# Shaping a nanobody against a metallophosphoesterase surface

A proline sat in a loop between a helix and a strand of the target, a metallophosphoesterase family protein from Thomasclavelia saccharogumia. Leucine and isoleucine side chains lay nearby, and a nanobody was modelled against this surface. All structures and binding effects described here came from prediction, not from experiment.

Target sequence: MKKIVIISDTHDVLRDEVIKELNTCDLIFHAGDFVKEEIYQQLQKIAPIIAVKGNNDKFDLPEELNCEIAGHKFYLTHQKKNVQNVDFYIFGHSHRYLEQKIDNTYYLNPGSCGRRRFSLPLTYMILYIDKNNYYVVRREIKR

Starting nanobody, numbered sequentially rather than by an antibody scheme: QVQLQESGGGLVQAGGSLRLSCAASGNESYLILMGWYRQAPGKEREFVAAITWGGSTRYADSVKGRFTISRDNAKNTVYLQMNSLKPEDTAVYYCASALGTYWGQGTQVTVSS

Here is the predicted structure of the unmutated complex.
């Protein structure tokens, strides 16, 4: 199976726990809000990254993106929008971890693995996937 | 629907260089993540390198520092510059998209000692 690490809302923080996880992944999805371009540049040096622009990002990234990975359709956006005809709908913004399947679409928000917002946990997500099978693993950074 | 066509394979002496090309056409969503894999006789196909549309890359440990993946998004073409070639690099090299959803036909690279 392919290992995809899904992160979001890192802001200007890239924690060691995340870096360690990313060193063994095939692909990073980032749902936006890097804040500093240097966080994006650091991630680019670790693994292939597919990323969208968050509301606090000033450098050049797409607002939304469709891609197909491991035989599955993905839609990536920062703030949740209208329904898309895809297998996986990845978003961020709220800093709230979500896994929810509605009809044939799996909605995934990894939460934030960067700066703590309110009392929300720091989280990220690992998607293990191949053509026929997938499963999601929630990771929490204890701080 | 994606079509991938490799070129640039051949015979080269150890220490030499080759540049592989992969011309891609079709649905742009499959072209976001492109890569190279290789298969030596009697072995399983193995990962060599990957690159995203944005230019982020990953390499297998066995090729780091010797191979460079790049892409020209205007031409939908992905390249593999292979330097300091070793006999162990002998294989059929395959272009792939979307983590192996689509494959090219392969191009033979043979490195003689």
């Amino acid at each position: 199976m392919k290992k995809i690490v899904i992160i979001s809302d890192t802001h200007d923080v890239l924690r060691d726990e995340v870096i360690k996880e990313l060193n063994t992944c095939d692909l990073i999805f980032h749902a936006g809000d890097f804040v500093k371009e240097e966080i994006y540049q650091q991630l680019q040096k670790i693994a292939p990254i597919i990323a969208v622009k968050g509301n606090n990002d000033k450098f050049d990234l797409p607002e939304e993106l469709n891609c197909e990975i491991a035989g599955h359709k993905f839609y990536l956006t920062h703030q949740k929008k209208n329904v898309q005809n895809v297998d996986f709908y990845i978003f961020g913004h709220s800093h709230r971890y979500l896994e929810q399947k509605i009809d044939n679409t799996y909605y995934l928000n990894p939460g934030s693995c960067g700066r703590r917002r309110f009392s929300l946990p720091l989280t990220y997500m690992i998607l293990y996937i191949d053509k026929n099978n997938y499963y999601v693993v929630r990771r929490e950074i204890k701080r | 629907q994606v079509q991938l066509q490799e070129s640039g394979g051949g015979l080269v002496q150890a220490g030499g260089s080759l540049r592989l090309s992969c011309a891609a056409s079709g649905n742009e969503s499959y072209l976001i993540l492109m890569g190279w894999y290789r298969q030596a006789p009697g072995k399983e196909r193995e990962f060599v390198a990957a690159i995203t549309w944005g230019g982020s890359t990953r390499y297998a440990d066995s090729v780091k520092g010797r191979f460079t993946i790049s892409r020209d998004n205007a031409k939908n073409t992905v390249y593999l510059q292979m330097n300091s070639l070793k006999p162990e690099d002998t294989a059929v090299y395959y272009c792939a998209s979307a983590l192996g959803t689509y494959w090219g036909q392969g191009t033979q690279v043979t490195v003689s000692s």

The nanobody's L33, T52, S56 and R58 initially gathered around that proline, the target's P48, while CDR1 and CDR3 reached the target's stretch from C67 to G71. Each mutant was made from, and compared with, the best design so far, called the incumbent.

## 1. T52→Q, G54→A and R58→H

These CDR2 mutations were predicted to be strongly deleterious. T52 had rested on the target's P48 and I49, G54 had grazed Q44, and R58 had hydrogen-bonded to the C25 backbone. Histidine lacks arginine's reach, but with no reliable pose for the mutant, the cause stayed uncertain.

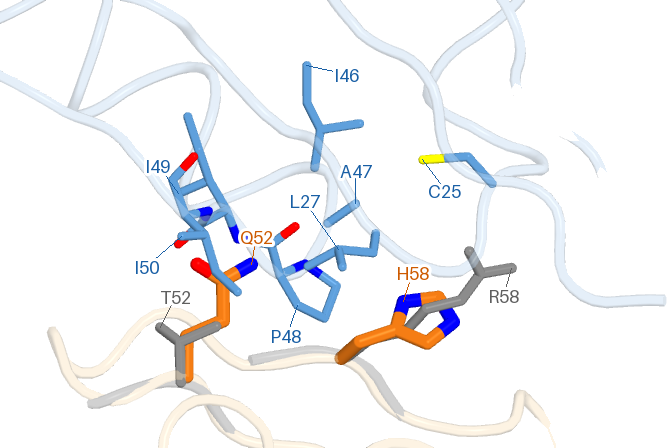
R58→H and T52→Q overlaid on the earlier pose near target C25, P48 and I49, with old side chains gray, new ones orange and target residues blue. Dashes in these pictures mark polar contacts in a single prediction; only those that persist from model to model count as bonds in the text.

## 2. T52→D and T101→N

The model rated this mutant far less likely to bind and could not place it confidently. Aspartate may have been costly to bury against the target's nonpolar P48 and I49. In CDR3, asparagine might also have disturbed T101's hydrogen bond to the target's G71 backbone.

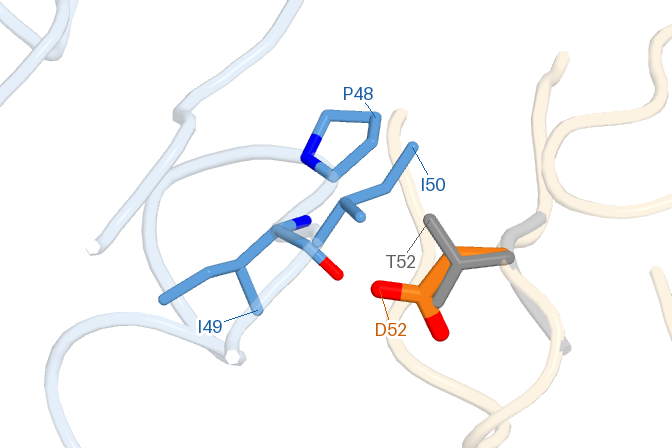
T52→D overlaid on the earlier pose beside target P48, I49 and I50.

## 3. L33→D, T57→L and R58→D

A large drop in affinity was expected, and no dependable pose emerged. L33 in CDR1 had filled a hydrophobic patch formed by the target's L27, P48 and I69, an unpromising home for a charge. Aspartate also could not replace R58 as a hydrogen-bond donor, while T57 had been only marginally involved.

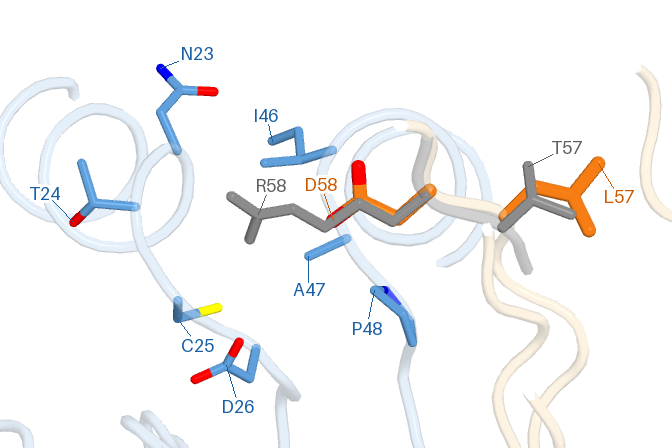
R58→D and T57→L overlaid on the earlier pose near target C25, D26 and P48.

## 4. I32→L and T52→A

This pair was expected to enhance affinity greatly, and the mutant became the incumbent. In CDR1, I32 had touched the target's I50 and C67, whereas leucine leaned on C67. A52 kept threonine's contact with P48 but gave up I49. Shorter contact lists did not explain the gain, though removing β-branched side chains may have eased the fit.

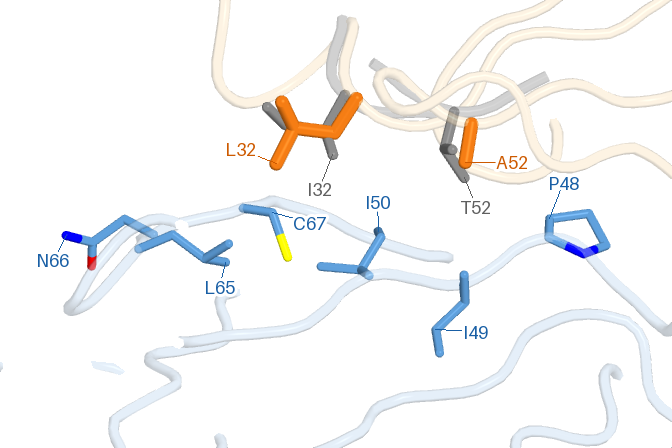
I32→L and T52→A beside target P48, I49, I50 and C67.

## 5. R58→Y and A98→V

Predicted affinity fell sharply, leaving the pose unresolved. The incumbent's R58 had hydrogen-bonded to the backbone of target N23, C25 and I46, which tyrosine's hydroxyl could hardly reproduce. A98 in CDR3 had touched the target's I69 and bonded backbone to backbone with A70, a close approach that valine might have crowded.

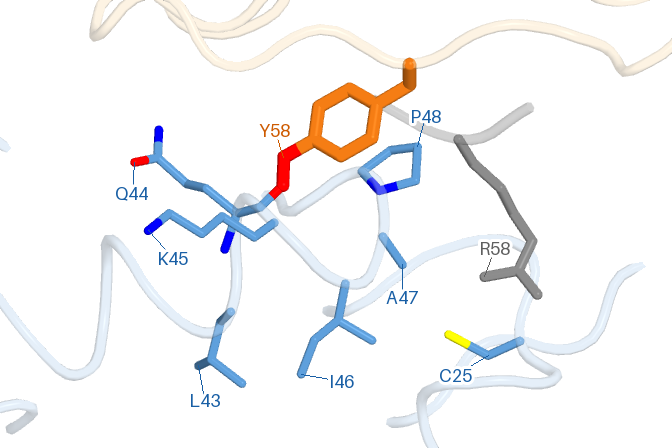
R58→Y near target C25, I46 and P48.

## 6. G54→E, T57→A and A98→S

Binding became much less likely, by the model, which found no convincing arrangement. G54's backbone had hydrogen-bonded to the target's Q44, T57 had merely skimmed the surface, and A98 had lain against I69. Serine added polarity beside that isoleucine, but any of the mutations could have been responsible.

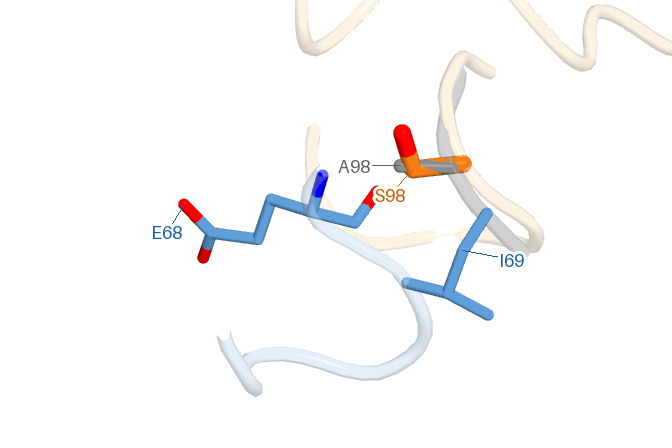
A98→S overlaid on the earlier pose beside target E68 and I69.

## 7. Y30→S and T101→D

Together these were predicted to be highly beneficial, and both were carried forward. Y30 in CDR1 had packed and hydrogen-bonded against the target's E68, which serine only brushed. D101 engaged the backbone of A70 as well as G71. The nanobody's S29 settled onto the target's N66 and C67, although A98 lost its bond to A70. A smaller residue 30 may have let CDR1 sit closer, but neither mutation was tested alone.

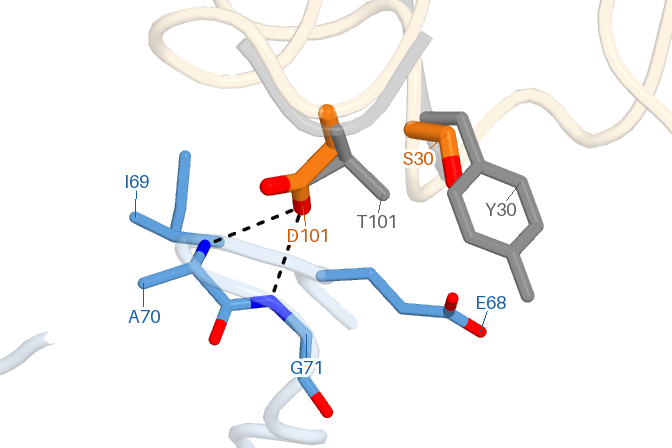
T101→D and Y30→S along the target's E68 to G71.

## 8. S30→G, A50→R and A52→G

This combination was expected to reduce affinity severely, and its pose was uncertain. S30 and A50 had scarcely reached the target's E68 and P48, respectively. Glycine removed the methyl group that A52 had laid on P48, and a long arginine at position 50 may have overfilled the neighbouring space.

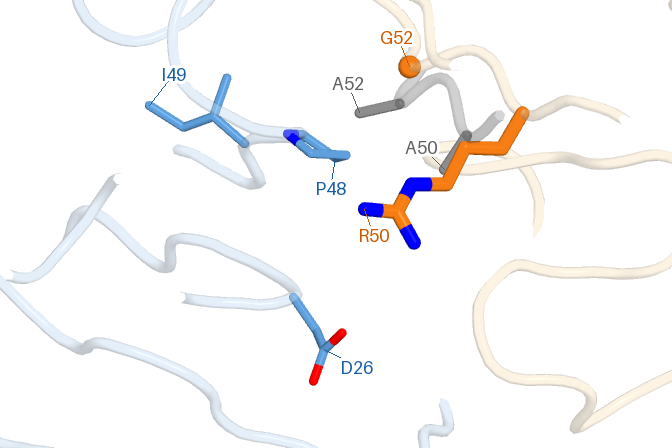
A50→R and A52→G near target D26, P48 and I49.

## 9. S56→D and R58→S

The prediction was strongly deleterious, with no trustworthy pose. S56 had nestled against the target's Q44 and P48 while hydrogen-bonding to the I49 backbone. R58 had reached the backbone of L22, N23, C25 and I46. Serine was probably too short for that role, and aspartate may have been too charged for the niche at position 56.

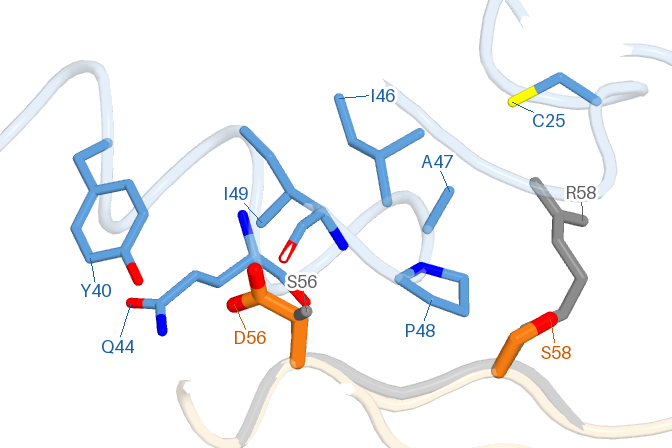
R58→S and S56→D overlaid on the earlier pose near target C25, Q44, P48 and I49.

## 10. A50→P, G55→D and A98→I

By the model, this mutant was far less likely to bind, and its placement was unclear. A50 had contributed little contact and G55 nothing steady, so proline and aspartate may have acted by distorting CDR2. Isoleucine added bulk where A98 had met the target's I69.

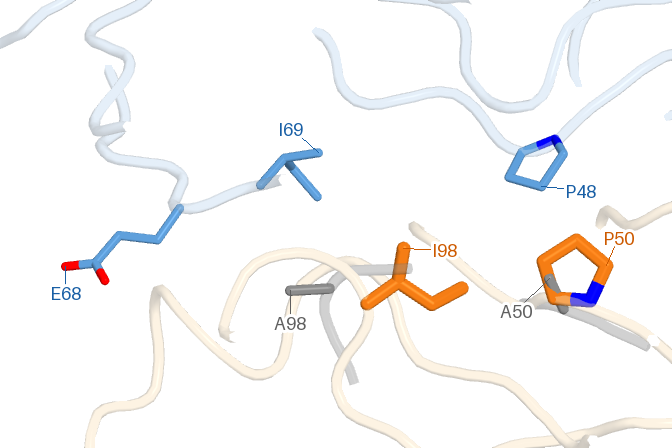
A98→I and A50→P overlaid on the earlier pose near target P48, E68 and I69.

## 11. S56→Q and T57→I

Affinity was expected to fall steeply. Q56 reached the target's Y40 and kept Q44, but abandoned serine's contacts with P48 and I49. I57 made no lasting contact. The nanobody's L33 left the target's L27 and I69, and L32 lost a contact with I50. L99 gained L27 and D101 formed a salt bridge with the target's K2, apparently too little compensation.

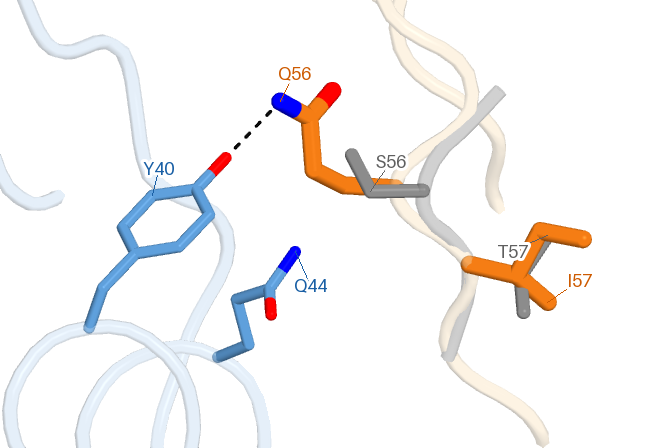
S56→Q and T57→I near target Y40 and Q44, with the old binder overlaid on the new pose.

## 12. S29→A, T57→I and L99→Y

These mutations were predicted to be very deleterious, and the model settled on no firm pose. S29 had lain along the target's N66 and C67, bonding to the E68 backbone, while T57 was peripheral. L99 in CDR3 had fitted among the target's K2, D26 and I69, where a rigid aromatic ring may have been too large.

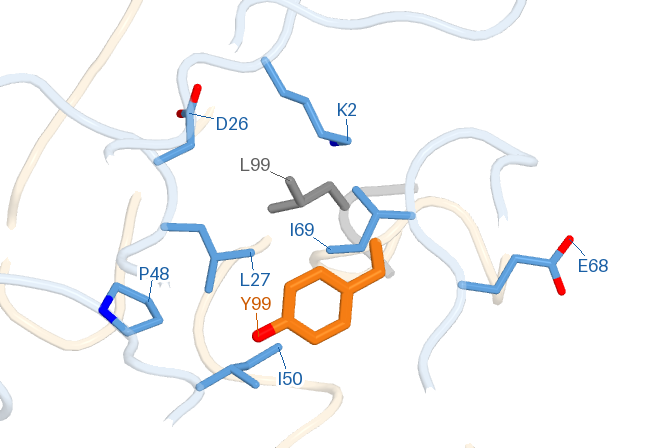
L99→Y near target K2, D26 and I69.

## 13. A52→P and S56→T

A much weaker affinity was expected here, without a credible pose to explain it. Both original residues had pressed on the target's P48. Proline could have strained CDR2, and threonine, despite retaining a hydroxyl, brought an extra methyl into the space beside the target's Q44 and I49.

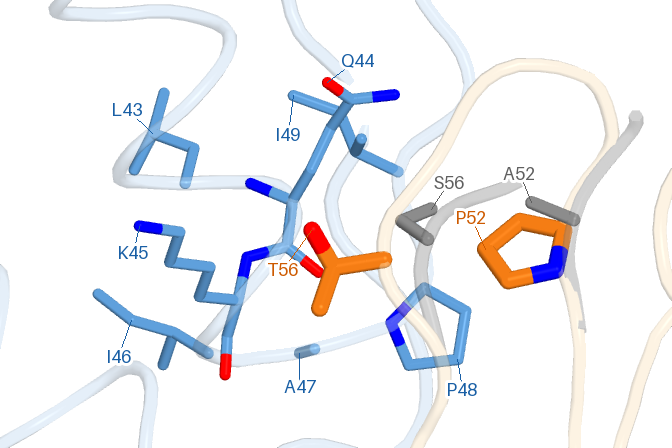
S56→T and A52→P overlaid on the earlier pose near target Q44, P48 and I49.

## 14. S56→Y and R58→H

The model judged binding far less likely. Y56 turned to the target's Y40 and the D60 backbone, leaving P48 and I49. H58 still touched P48 but exchanged arginine's backbone bonds for one to Q44. As in mutant 11, D101 paired with the target's K2 while L33 lost L27 and I69, and here A52 also left P48. Larger residues at position 56 may have pushed the nanobody off its hydrophobic seat.

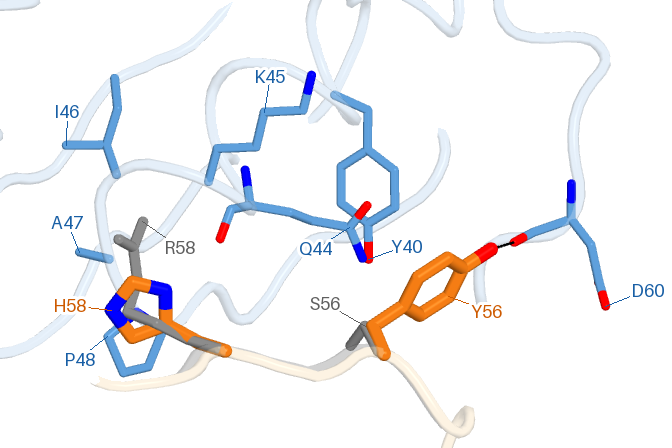
R58→H and S56→Y near target Y40, Q44, P48 and D60, with the old binder overlaid on the new pose.

## 15. S30→R and A52→V

This pair was expected to reduce affinity markedly. R30 formed a salt bridge with the target's E68, and V52 reached I49 as well as P48. However, the nanobody's L33 lost I69, G54 lost its bond to Q44, and S56 left P48. The bulkier side chains seemed to gain contacts at their neighbours' expense.

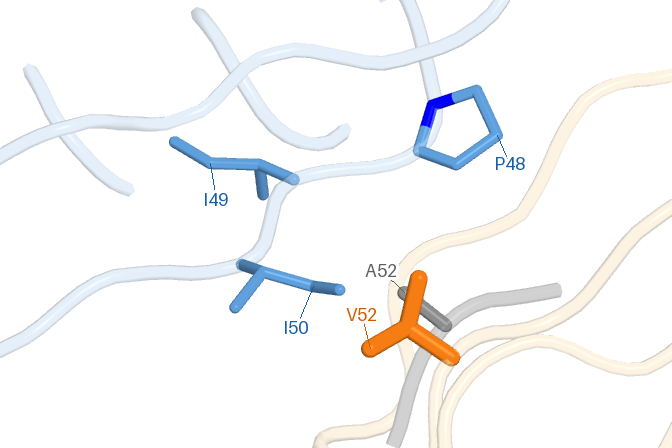
A52→V beside target P48, I49 and I50.

## 16. G54→E, T57→A and D101→T

These mutations were predicted to be beneficial, giving a new incumbent. E54 hydrogen-bonded to the target's Q44, as glycine's backbone had, and A57 remained peripheral. The restored T101 kept the backbone bonds to A70 and G71. The nanobody's Y102 engaged E68 and A98 regained its bond to A70, although A98 left I69 and L32 left I50. Since G54→E and T57→A also appeared in mutant 6, A98→S became the likelier culprit there, though the backgrounds differed.

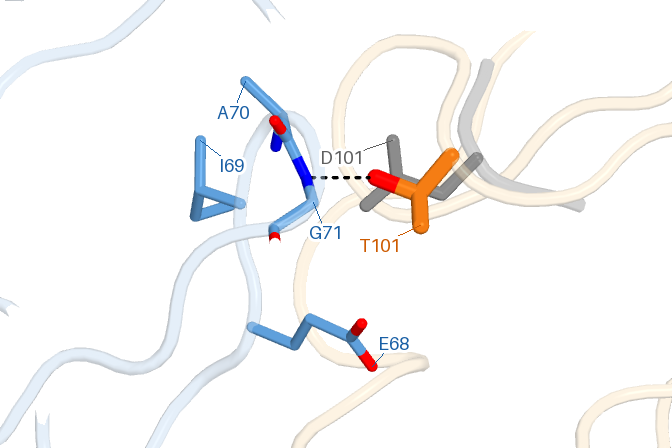
D101→T beside the target's E68 to G71.

## What the predictions favored

Mutant 16 was the best design overall, with a confidently modelled interface and a far better predicted affinity than the start. It retained Y30→S, I32→L, T52→A, G54→E and T57→A.

Final sequence: QVQLQESGGGLVQAGGSLRLSCAASGNESSLLLMGWYRQAPGKEREFVAAIAWEGSARYADSVKGRFTISRDNAKNTVYLQMNSLKPEDTAVYYCASALGTYWGQGTQVTVSS

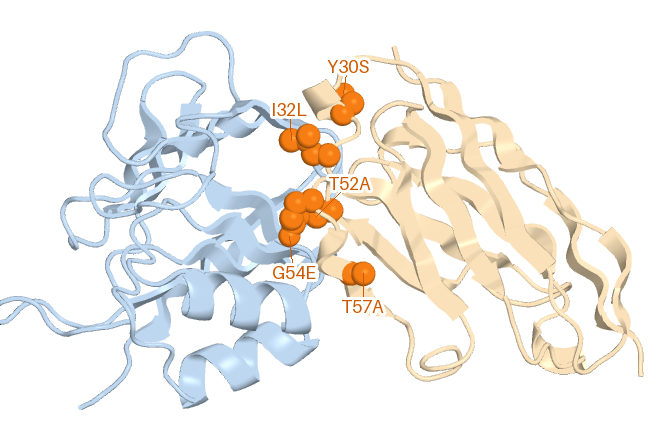
The final complex, with the target pale blue, the nanobody pale orange and side chains that differ from the start as orange spheres.

Because mutations always came in groups, preferences at single positions remained inferences. Around the target's P48, the predictions favored a hydrophobic L33 reaching L27 and I69, a small A52, a compact S56 bonding to the I49 backbone, and a long R58 donating to the C25 backbone. The nanobody's E54 offered a polar partner for Q44.

Along the target's N66 to G71, they favored serines at nanobody positions 29 and 30, leucine at 32, and a small A98 whose backbone could approach A70. L99 supplied aliphatic packing against the target's K2 and I69, T101 hydrogen-bonded to the backbone of the A70–G71 loop, and Y102 met E68.

The predictions disfavored mutants that replaced R58, enlarged positions 56 or 98, moved away from alanine at 52, or placed charge against the hydrophobic patch. New salt bridges did not rescue designs in which L33 lost its grip on the target's I69.